Mutating a nanobody against a PemK/MazF family toxin

The site on this type II toxin-antitoxin system toxin from Actinomycetota posed a mixed chemical problem. A helix presented tryptophan, histidine and alanines alongside charged residues, while nearby loops and strands added hydrophobic patches, glutamine and arginine. A binder had to cover the nonpolar surface without leaving buried polar groups short of partners.

Target sequence: MNRGDVYSIILPQNAGHEISGKRFAVILQSDAFLPRSVVIIAPTSQSARPIVLRPQIEIGGDITRVVLDQVRAVSIDRLKDHIGTIEVHEQWAIDDAIRALFGLN

Starting nanobody (VHH): QVQLVESGGGLVQPGGSLRLSCAASGFTVRLNPMYWVRQAPGKGPEWLSHMGPLSGRTKYTDSVKGRFTISRDNAKNTLYLQMNSLKPDDTAVYYCVATIVTETIRYYWGQGTQVTVSS

Backbone model:
């Protein structure tokens, strides 16, 4: 498991607008802090509104968005199948969005 | 209409330098992610460098780090790639690429400019 890996995940149902159910997850945690029992991920959504915090990636030929405004920590047991790894330019876009999310220059 | 127009390519000897320009119209360079991508004959695209929106944080692939410098002039709405210590392996068509953060998923590509490094 490495930063930028994509896994399938089942997210819990919530009363709010949080992403739930069967999704993909991008590992955001630095390789220096992997593996762990709890990992930091961002879910993906094809229907997510296109904003700077939701960079585009491609999974299995399908375009989706990494919803960084819903980053969360999950148990490693929720990560099911390894789907693939994002490309370097996708990682660059995600890095910019993380900085913007947290107000870091 | 979104346009990206690259210029500054040409023939150069190994060890030489070139500066590529990408004049952008229809969007604001400062507000959107910008990239340089090259494609050598018979190879897939190689994403070389990135200019992030707003702060303009830069990233480079290892093959060009230390030799190439991405920059922008926000007043001219123009992206640049300074290429130093050029090698024959740098021979490719170079593209300016952008995504517009407020649009449905698209990459906009320029027409490309040829760079040939030959002894």
């Amino acid at each position: 498991m490495n930063r930028g890996d994509v896994y399938s995940i089942i997210l819990p149902q919530n009363a709010g607008h949080e992403i739930s159910g069967k999704r993909f997850a991008v590992i955001l945690q630095s390789d220096a802090f992997l593996p762990r029992s709890v990992v930091i991920i961002a879910p993906t959504s094809q229907s997510a509104r296109p904003i700077v915090l939701r960079p585009q990636i491609e999974i299995g030929g399908d375009i989706t968005r990494v919803v960084l405004d819903q980053v969360r920590a999950v148990s490693i047991d929720r990560l099911k199948d390894h789907i693939g790894t994002i490309e370097v330019h996708e990682q660059w876009a995600i890095d910019d969005a993380i900085r913007a999310l947290f107000g870091l220059n | 209409q979104v346009q990206l127009v690259e210029s500054g390519g040409g023939l150069v000897q190994p060890g030489g330098s070139l500066r590529l320009s990408c004049a952008a119209s229809g969007f604001t360079v400062r507000l959107n992610p910008m990239y340089w991508v090259r494609q050598a004959p018979g190879k897939g695209p190689e994403w070389l460098s990135h200019m992030g929106p707003l702060s303009g944080r830069t990233k480079y692939t290892d093959s060009v780090k230390g030799r190439f410098t991405i920059s922008r002039d926000n007043a001219k709405n123009t992206l640049y790639l300074q290429m130093n210590s050029l090698k024959p392996d740098d021979t490719a068509v170079y593209y300016c690429v952008a995504t517009i953060v407020t649009e449905t998923i698209r990459y906009y590509w320029g027409q490309g400019t040829q760079v040939t490094v030959s002894s």

All structures and binding outcomes here were computed, and none came from an experiment. Numbering runs sequentially along each chain, without an antibody scheme. Mutations are always in the nanobody, and each candidate was built on and compared with the baseline, the best design up to that point.

1. G52->F + V101->P + T104->I + Y107->F. In CDR2, G52 grazed target D96. In CDR3, V101 rested on target V52, T104 brushed P50 and R65, and Y107 skimmed Q56 and H89. Predicted affinity was lower. No reliable binding pose emerged, so the cause was unclear, though a phenyl ring may not have fitted where glycine approached the helix.

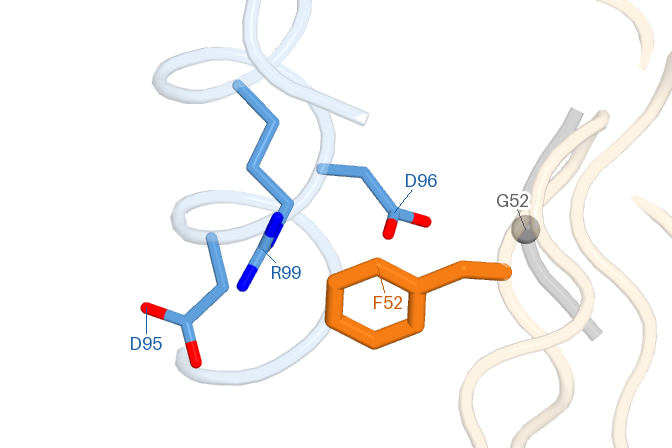
G52->F near target D95, D96 and R99, with the old side chain gray, the new one orange and target residues blue. Here and below, any dashes link polar atoms that lie close in one sampled model; the text follows the consensus of the predictions, so the two can differ.

2. P53->A + L54->F + T102->D. P53 in CDR2 lay against target D96, while L54 and CDR3's T102 had no consistent partner. The modelled interaction got stronger, and this became the baseline. The A53 backbone hydrogen-bonded to target D96, although binder H50 lost its own bond there. F54 settled on target V52 and A100, and D102 grazed P50. Replacing proline frees a backbone NH, which plausibly suited the carboxylate, but all the mutations arrived together.

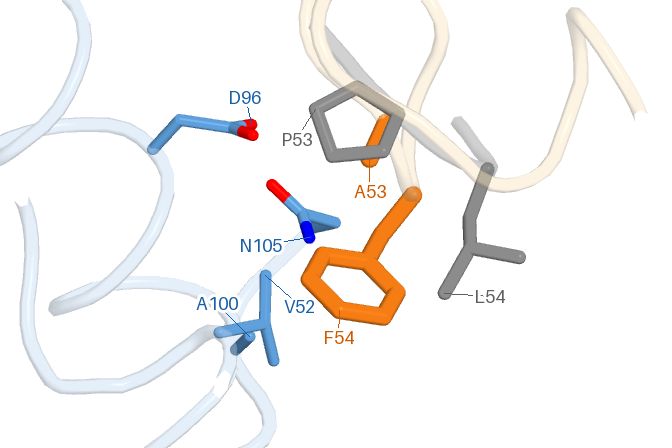
L54->F and P53->A beside target V52, D96 and A100.

3. Y35->T + G52->N + F54->V + E103->Y. Y35 in CDR1 leaned on target W92, G52 skimmed D96, F54 covered V52 and A100, and E103 in CDR3 just reached P50. The candidate scored far below the baseline and could not be placed with confidence. Shrinking both aromatic residues may have removed useful nonpolar cover, although the other mutations could also have been responsible.

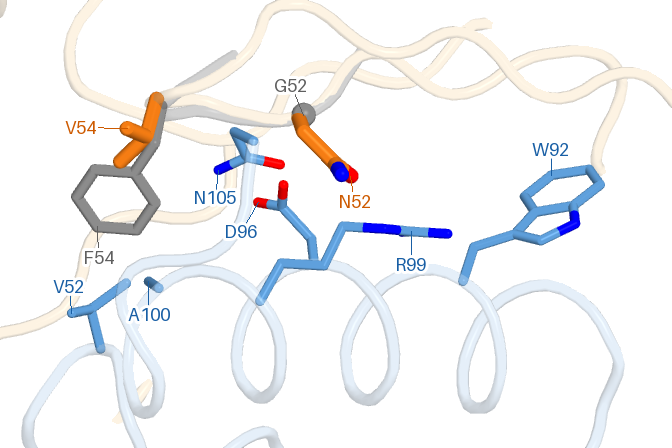
F54->V and G52->N laid onto the earlier pose, near target V52, D96 and A100.

4. H50->W + S55->Y + R57->H + T104->E. In CDR2, H50 contacted target W92 and D96, S55 touched N105, and R57 sat against the like-charged R99. T104 lightly met target P50 and R65. Predicted affinity was much lower, with no dependable pose. The larger rings at binder positions 50 and 55 might have crowded the interface.

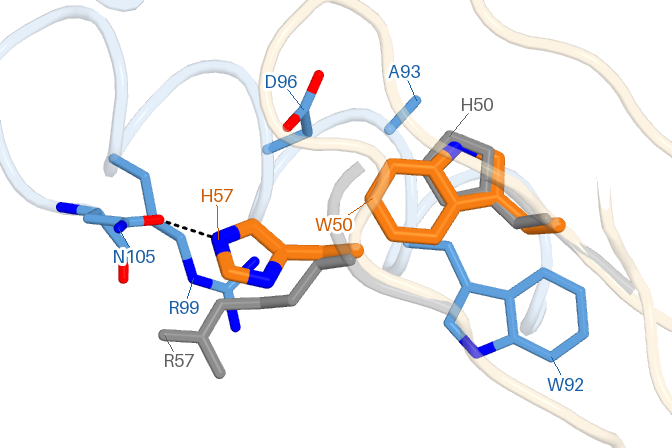
H50->W and R57->H near target W92, D96 and R99.

5. F54->L. This reversion tested the ring lying on target V52 and A100. Predicted affinity was essentially unchanged, and the baseline kept F54. Leucine made no lasting contact, and the bond from binder A53 to target D96 disappeared. Those losses did not explain the tie, but the ring alone evidently did not account for candidate 2's gain.

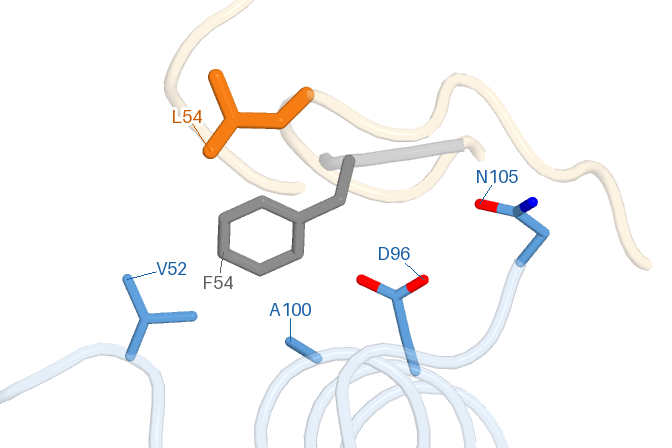
F54->L beside target V52, D96 and A100.

6. D102->G. The CDR3 aspartate had only glancing contact with target P50. The candidate scored level with the baseline, which retained D102. Glycine brushed the same proline, suggesting that the carboxylate contributed little here.

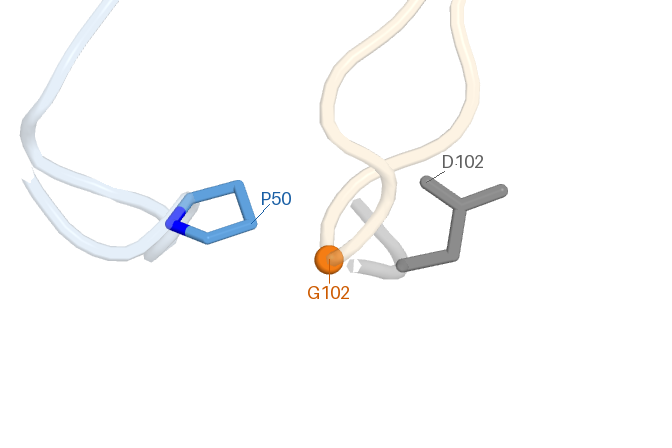
D102->G next to target P50.

7. S55->G + T104->D + I105->P + R106->S. S55 touched target N105. In CDR3, T104 grazed target P50 and R65, I105 lay across P50, Q56 and R65, and R106 skimmed Q56. The set was predicted to stabilize the complex and was carried forward. D104 formed a salt bridge with target R65, and S106 made a backbone hydrogen bond with Q56. P105 kept only light contact and G55 had no steady partner, while binder R57 gained a salt bridge to target D96. Better pairing of polar groups probably outweighed the lost packing.

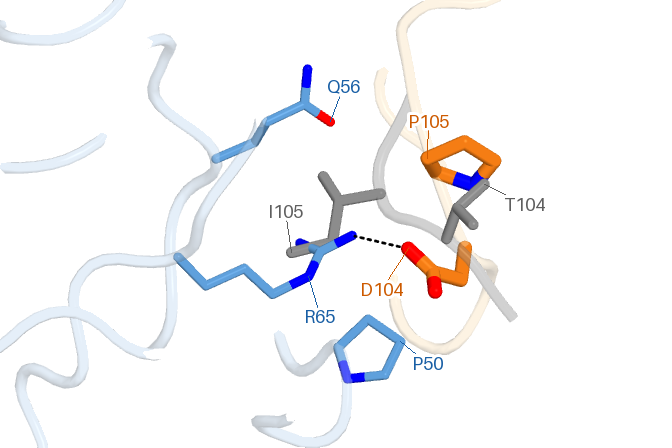
I105->P and T104->D near target P50, Q56 and R65, with the old binder laid onto the new pose.

8. H50->Y. The histidine, at the base of CDR2, sat on target W92 and D96. Predicted affinity was higher, making this the baseline. Tyrosine kept those contacts, reached target A93 and hydrogen-bonded to D96. Binder Y35 gained a bond to the target H89 backbone, and binder F54 and T99 picked up target L53 and Q56 respectively, although A53 lost its bond to D96. A longer ring with a polar tip seemed to suit this partly nonpolar, partly acidic patch.

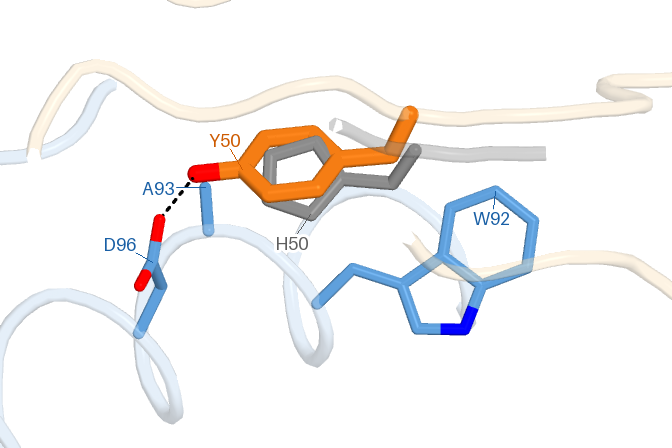
H50->Y against target W92, A93 and D96.

9. Y50->H + R57->G + T99->L. Y50 covered target W92 and A93 and bonded to D96. R57 bridged to target D96 but also lay close to the positive R99, and T99 in CDR3 touched Q56. The modelled interaction got much stronger, and all these mutations entered the baseline. H50 contacted only target W92, G57 had no regular partner, and L99 grazed A93. Some packing by F54 and P105 was lost, but the backbone at A53, F54 and G55 now hydrogen-bonded to target D96. Removing the arginine and tyrosine may have let the loop close around that carboxylate while easing repulsion from target R99. No mutation was isolated, so histidine was not shown to beat tyrosine.

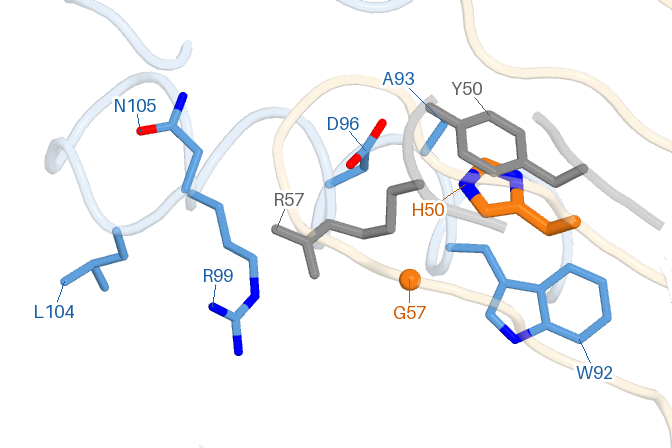
Y50->H and R57->G near target W92, A93, D96 and R99.

10. G55->N + V101->M + D102->V. G55 made backbone hydrogen bonds with target D96 and R99, V101 rested on V52, and D102 brushed P50. This candidate scored below the baseline. M101 added target P55 and a backbone bond with R65, and V102 grazed P50, I51 and V52. However, N55 merely skimmed target L104 and N105, F54 lost its hold on V52 and D96, and binder K59 came near the like-charged R99. Disturbing CDR2 apparently cost more than CDR3 gained.

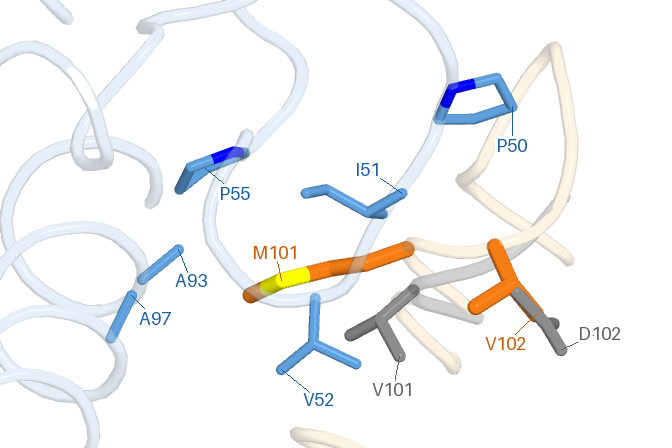
V101->M and D102->V beside target P50, I51, V52 and P55.

11. G52->R + A53->Q + D104->N + Y107->W. G52 skimmed target D96 and A53 bonded to it through the backbone. D104 lay on target P50 and paired with R65, while Y107 contacted Q56 and H89. The combination was predicted to destabilize the complex severely, and no credible pose was found. Asparagine could not preserve the salt bridge, and the longer CDR2 side chains may have obstructed the approach to target D96.

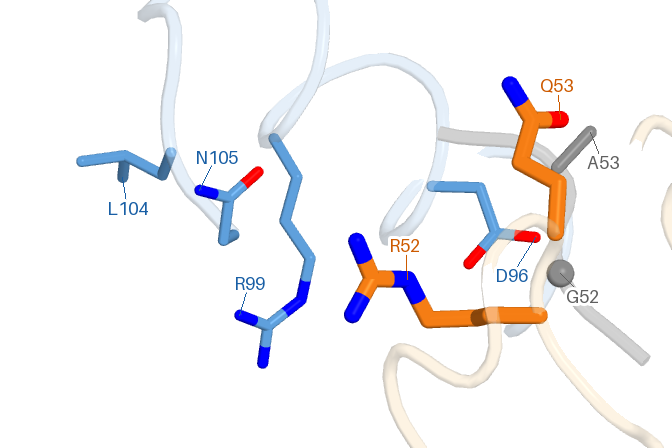
G52->R and A53->Q near target D96, R99 and N105.

12. Y35->N + G55->D + S106->A. Y35 lay against target H89 and W92 and bonded to the H89 backbone. G55 bonded to target D96 and R99, and S106 to Q56 and R65. Predicted affinity fell sharply, leaving the pose uncertain. Possible reasons included the lost aromatic ring, the missing serine hydroxyl and a new negative charge beside target D96.

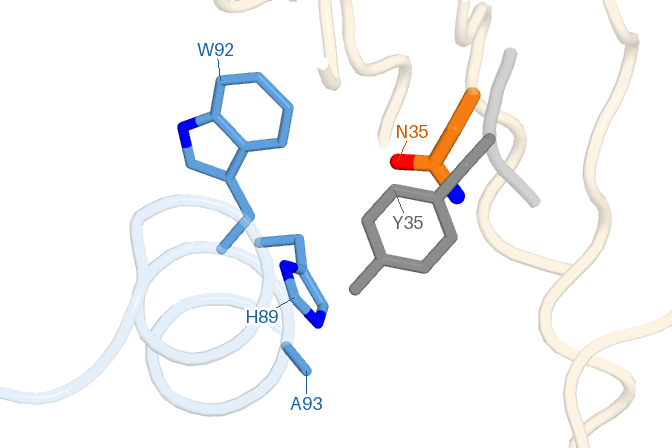
Y35->N near target H89, W92 and A93.

13. G52->H + G55->Q + G56->H + D104->F. These CDR2 glycines all met target D96, G52 lightly and the others through backbone bonds, with G55 also bonding to R99. D104 contacted target P50 and paired with R65. The modelled interaction got far weaker, without a trustworthy pose. Glycine permits close approaches and unusual backbone angles that the replacements may have prevented, and phenylalanine offered the arginine no countercharge.

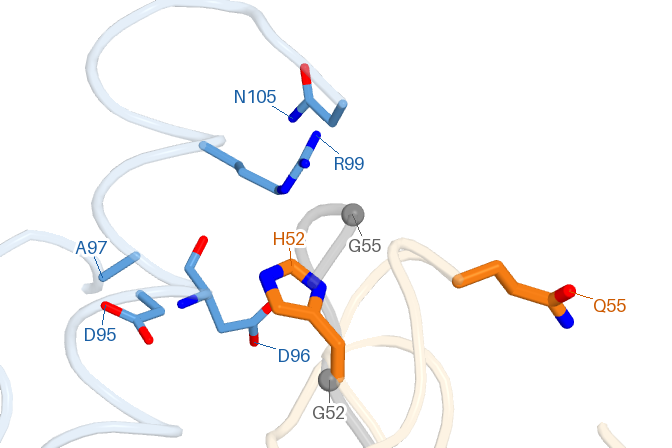
G55->Q and G52->H laid onto the earlier pose, near target D95, D96 and R99.

14. Y35->T + F54->Y + D104->E. Y35 engaged target H89 and W92, F54 covered V52, D96 and A100 with a backbone bond to D96, and D104 met P50 and R65. The result scored well below the baseline. E104 preserved the packing and salt bridge, but T35 and Y54 had no stable contacts, and G55 and G56 lost their bonds to the helix. New contacts, including a salt bridge from binder K59 to target D95, did not compensate. The trouble therefore seemed to lie on the CDR1 and CDR2 side.

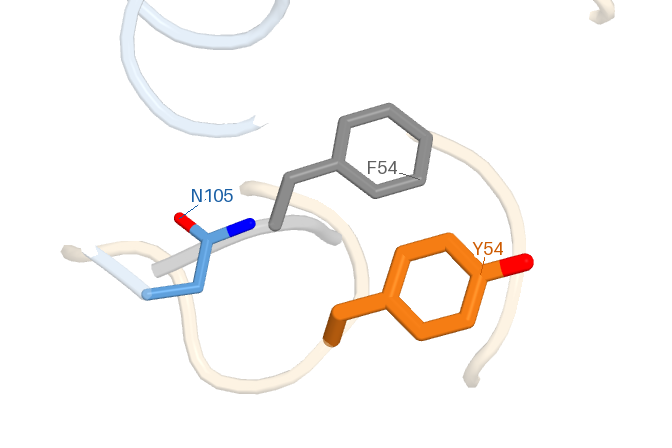
F54->Y near target N105, with the old binder laid onto the new pose.

15. F54->G + V101->I + P105->I. F54 and V101 both contacted target V52, with F54 also on D96 and A100, while P105 grazed Q56. Predicted affinity was far lower, and the complex had no convincing pose. Glycine would have uncovered a hydrophobic patch, and the isoleucines may have reshaped CDR3, but these effects could not be separated.

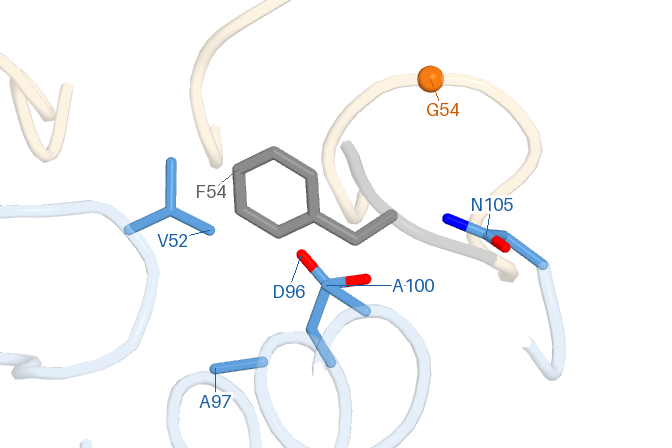
F54->G laid onto the earlier pose, near target V52, D96 and A100.

16. L99->Y. This CDR3 leucine only brushed target A93. The mutation was predicted to destabilize the complex greatly. Tyrosine reached target Q56, and V101 gained P50 and I51, but Y35 lost its bond to H89 and G55 its bonds to D96 and R99. Binder K59 also approached the positive target R99. Since threonine had touched Q56 in earlier baselines, the problem was probably the ring's bulk shifting the binder on the helix.

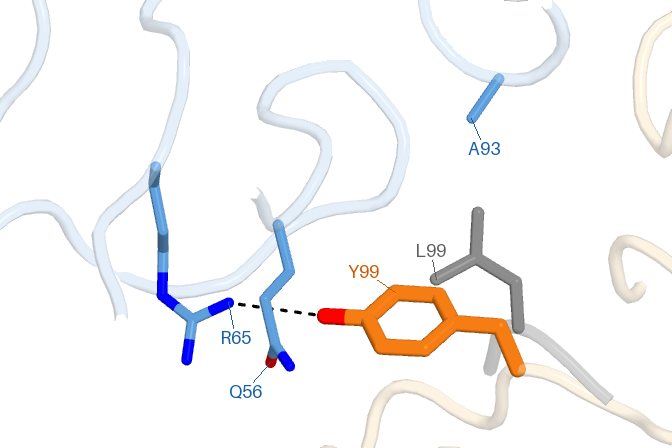
L99->Y among target Q56, R65 and A93.

17. G56->K + K59->I + P105->L. G56 made a backbone bond with target D96, K59 in CDR2 lay along W92, and P105 skimmed Q56. The modelled interaction became much weaker, and no pose could be assigned reliably. Lysine may have distorted the glycine-rich turn, though changed packing on target W92 or loss of the proline's rigidity could also have mattered.

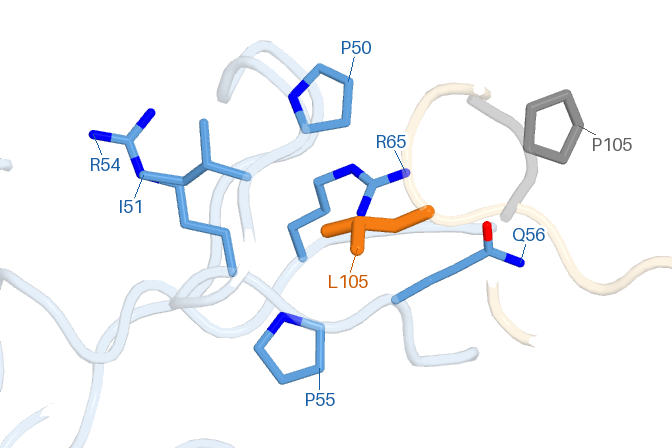
P105->L laid onto the earlier pose, near target P50, Q56 and R65.

Candidate 9 was the best overall, with a confidently modelled interface and much higher predicted affinity than the start. It carried P53->A + L54->F + S55->G + R57->G + T99->L + T102->D + T104->D + I105->P + R106->S, with position 50 back to histidine.

Final sequence: QVQLVESGGGLVQPGGSLRLSCAASGFTVRLNPMYWVRQAPGKGPEWLSHMGAFGGGTKYTDSVKGRFTISRDNAKNTLYLQMNSLKPDDTAVYYCVALIVDEDPSYYWGQGTQVTVSS

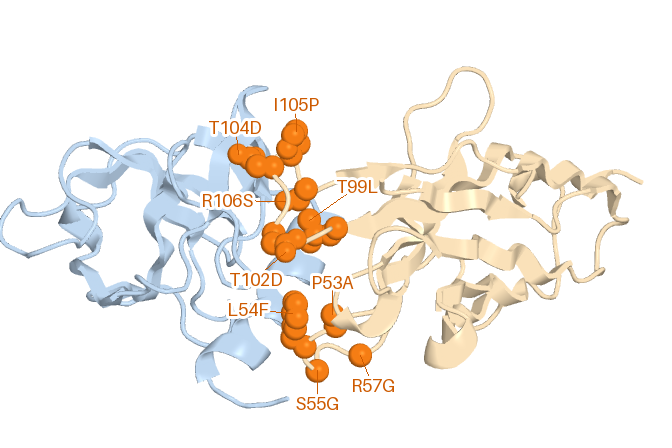
The whole final complex, with the target pale blue, the binder pale orange and side chains that differ from the start as orange spheres.

The predictions favored a compact CDR2 that offered target D96 backbone hydrogen bonds from binder positions 53 to 56, with alanine at 53 and glycines at 52 and 55 to 57. They also favored nonpolar cover for the target: binder Y35, W47, H50, K59 and Y107 around H89 and W92, and binder F54 and V101 on V52. Tyrosine at 50 helped while R57 was present, and leucine at 54 was tolerated in an early baseline. In CDR3, the preferred arrangement put an acid at 104 against target R65 and a small polar residue at 106 beside Q56 and R65, while the side chain at 102 seemed to matter little.

The clearest thing to avoid was a bulky ring at binder position 99. Candidates that replaced the glycines at 52, 55 or 56, or shrank Y35, also consistently had lower predicted affinity, although each carried other mutations. Positive charge near target R99 looked worth avoiding too, and extra contacts elsewhere did not make up for disturbing the backbone bonds to target D96.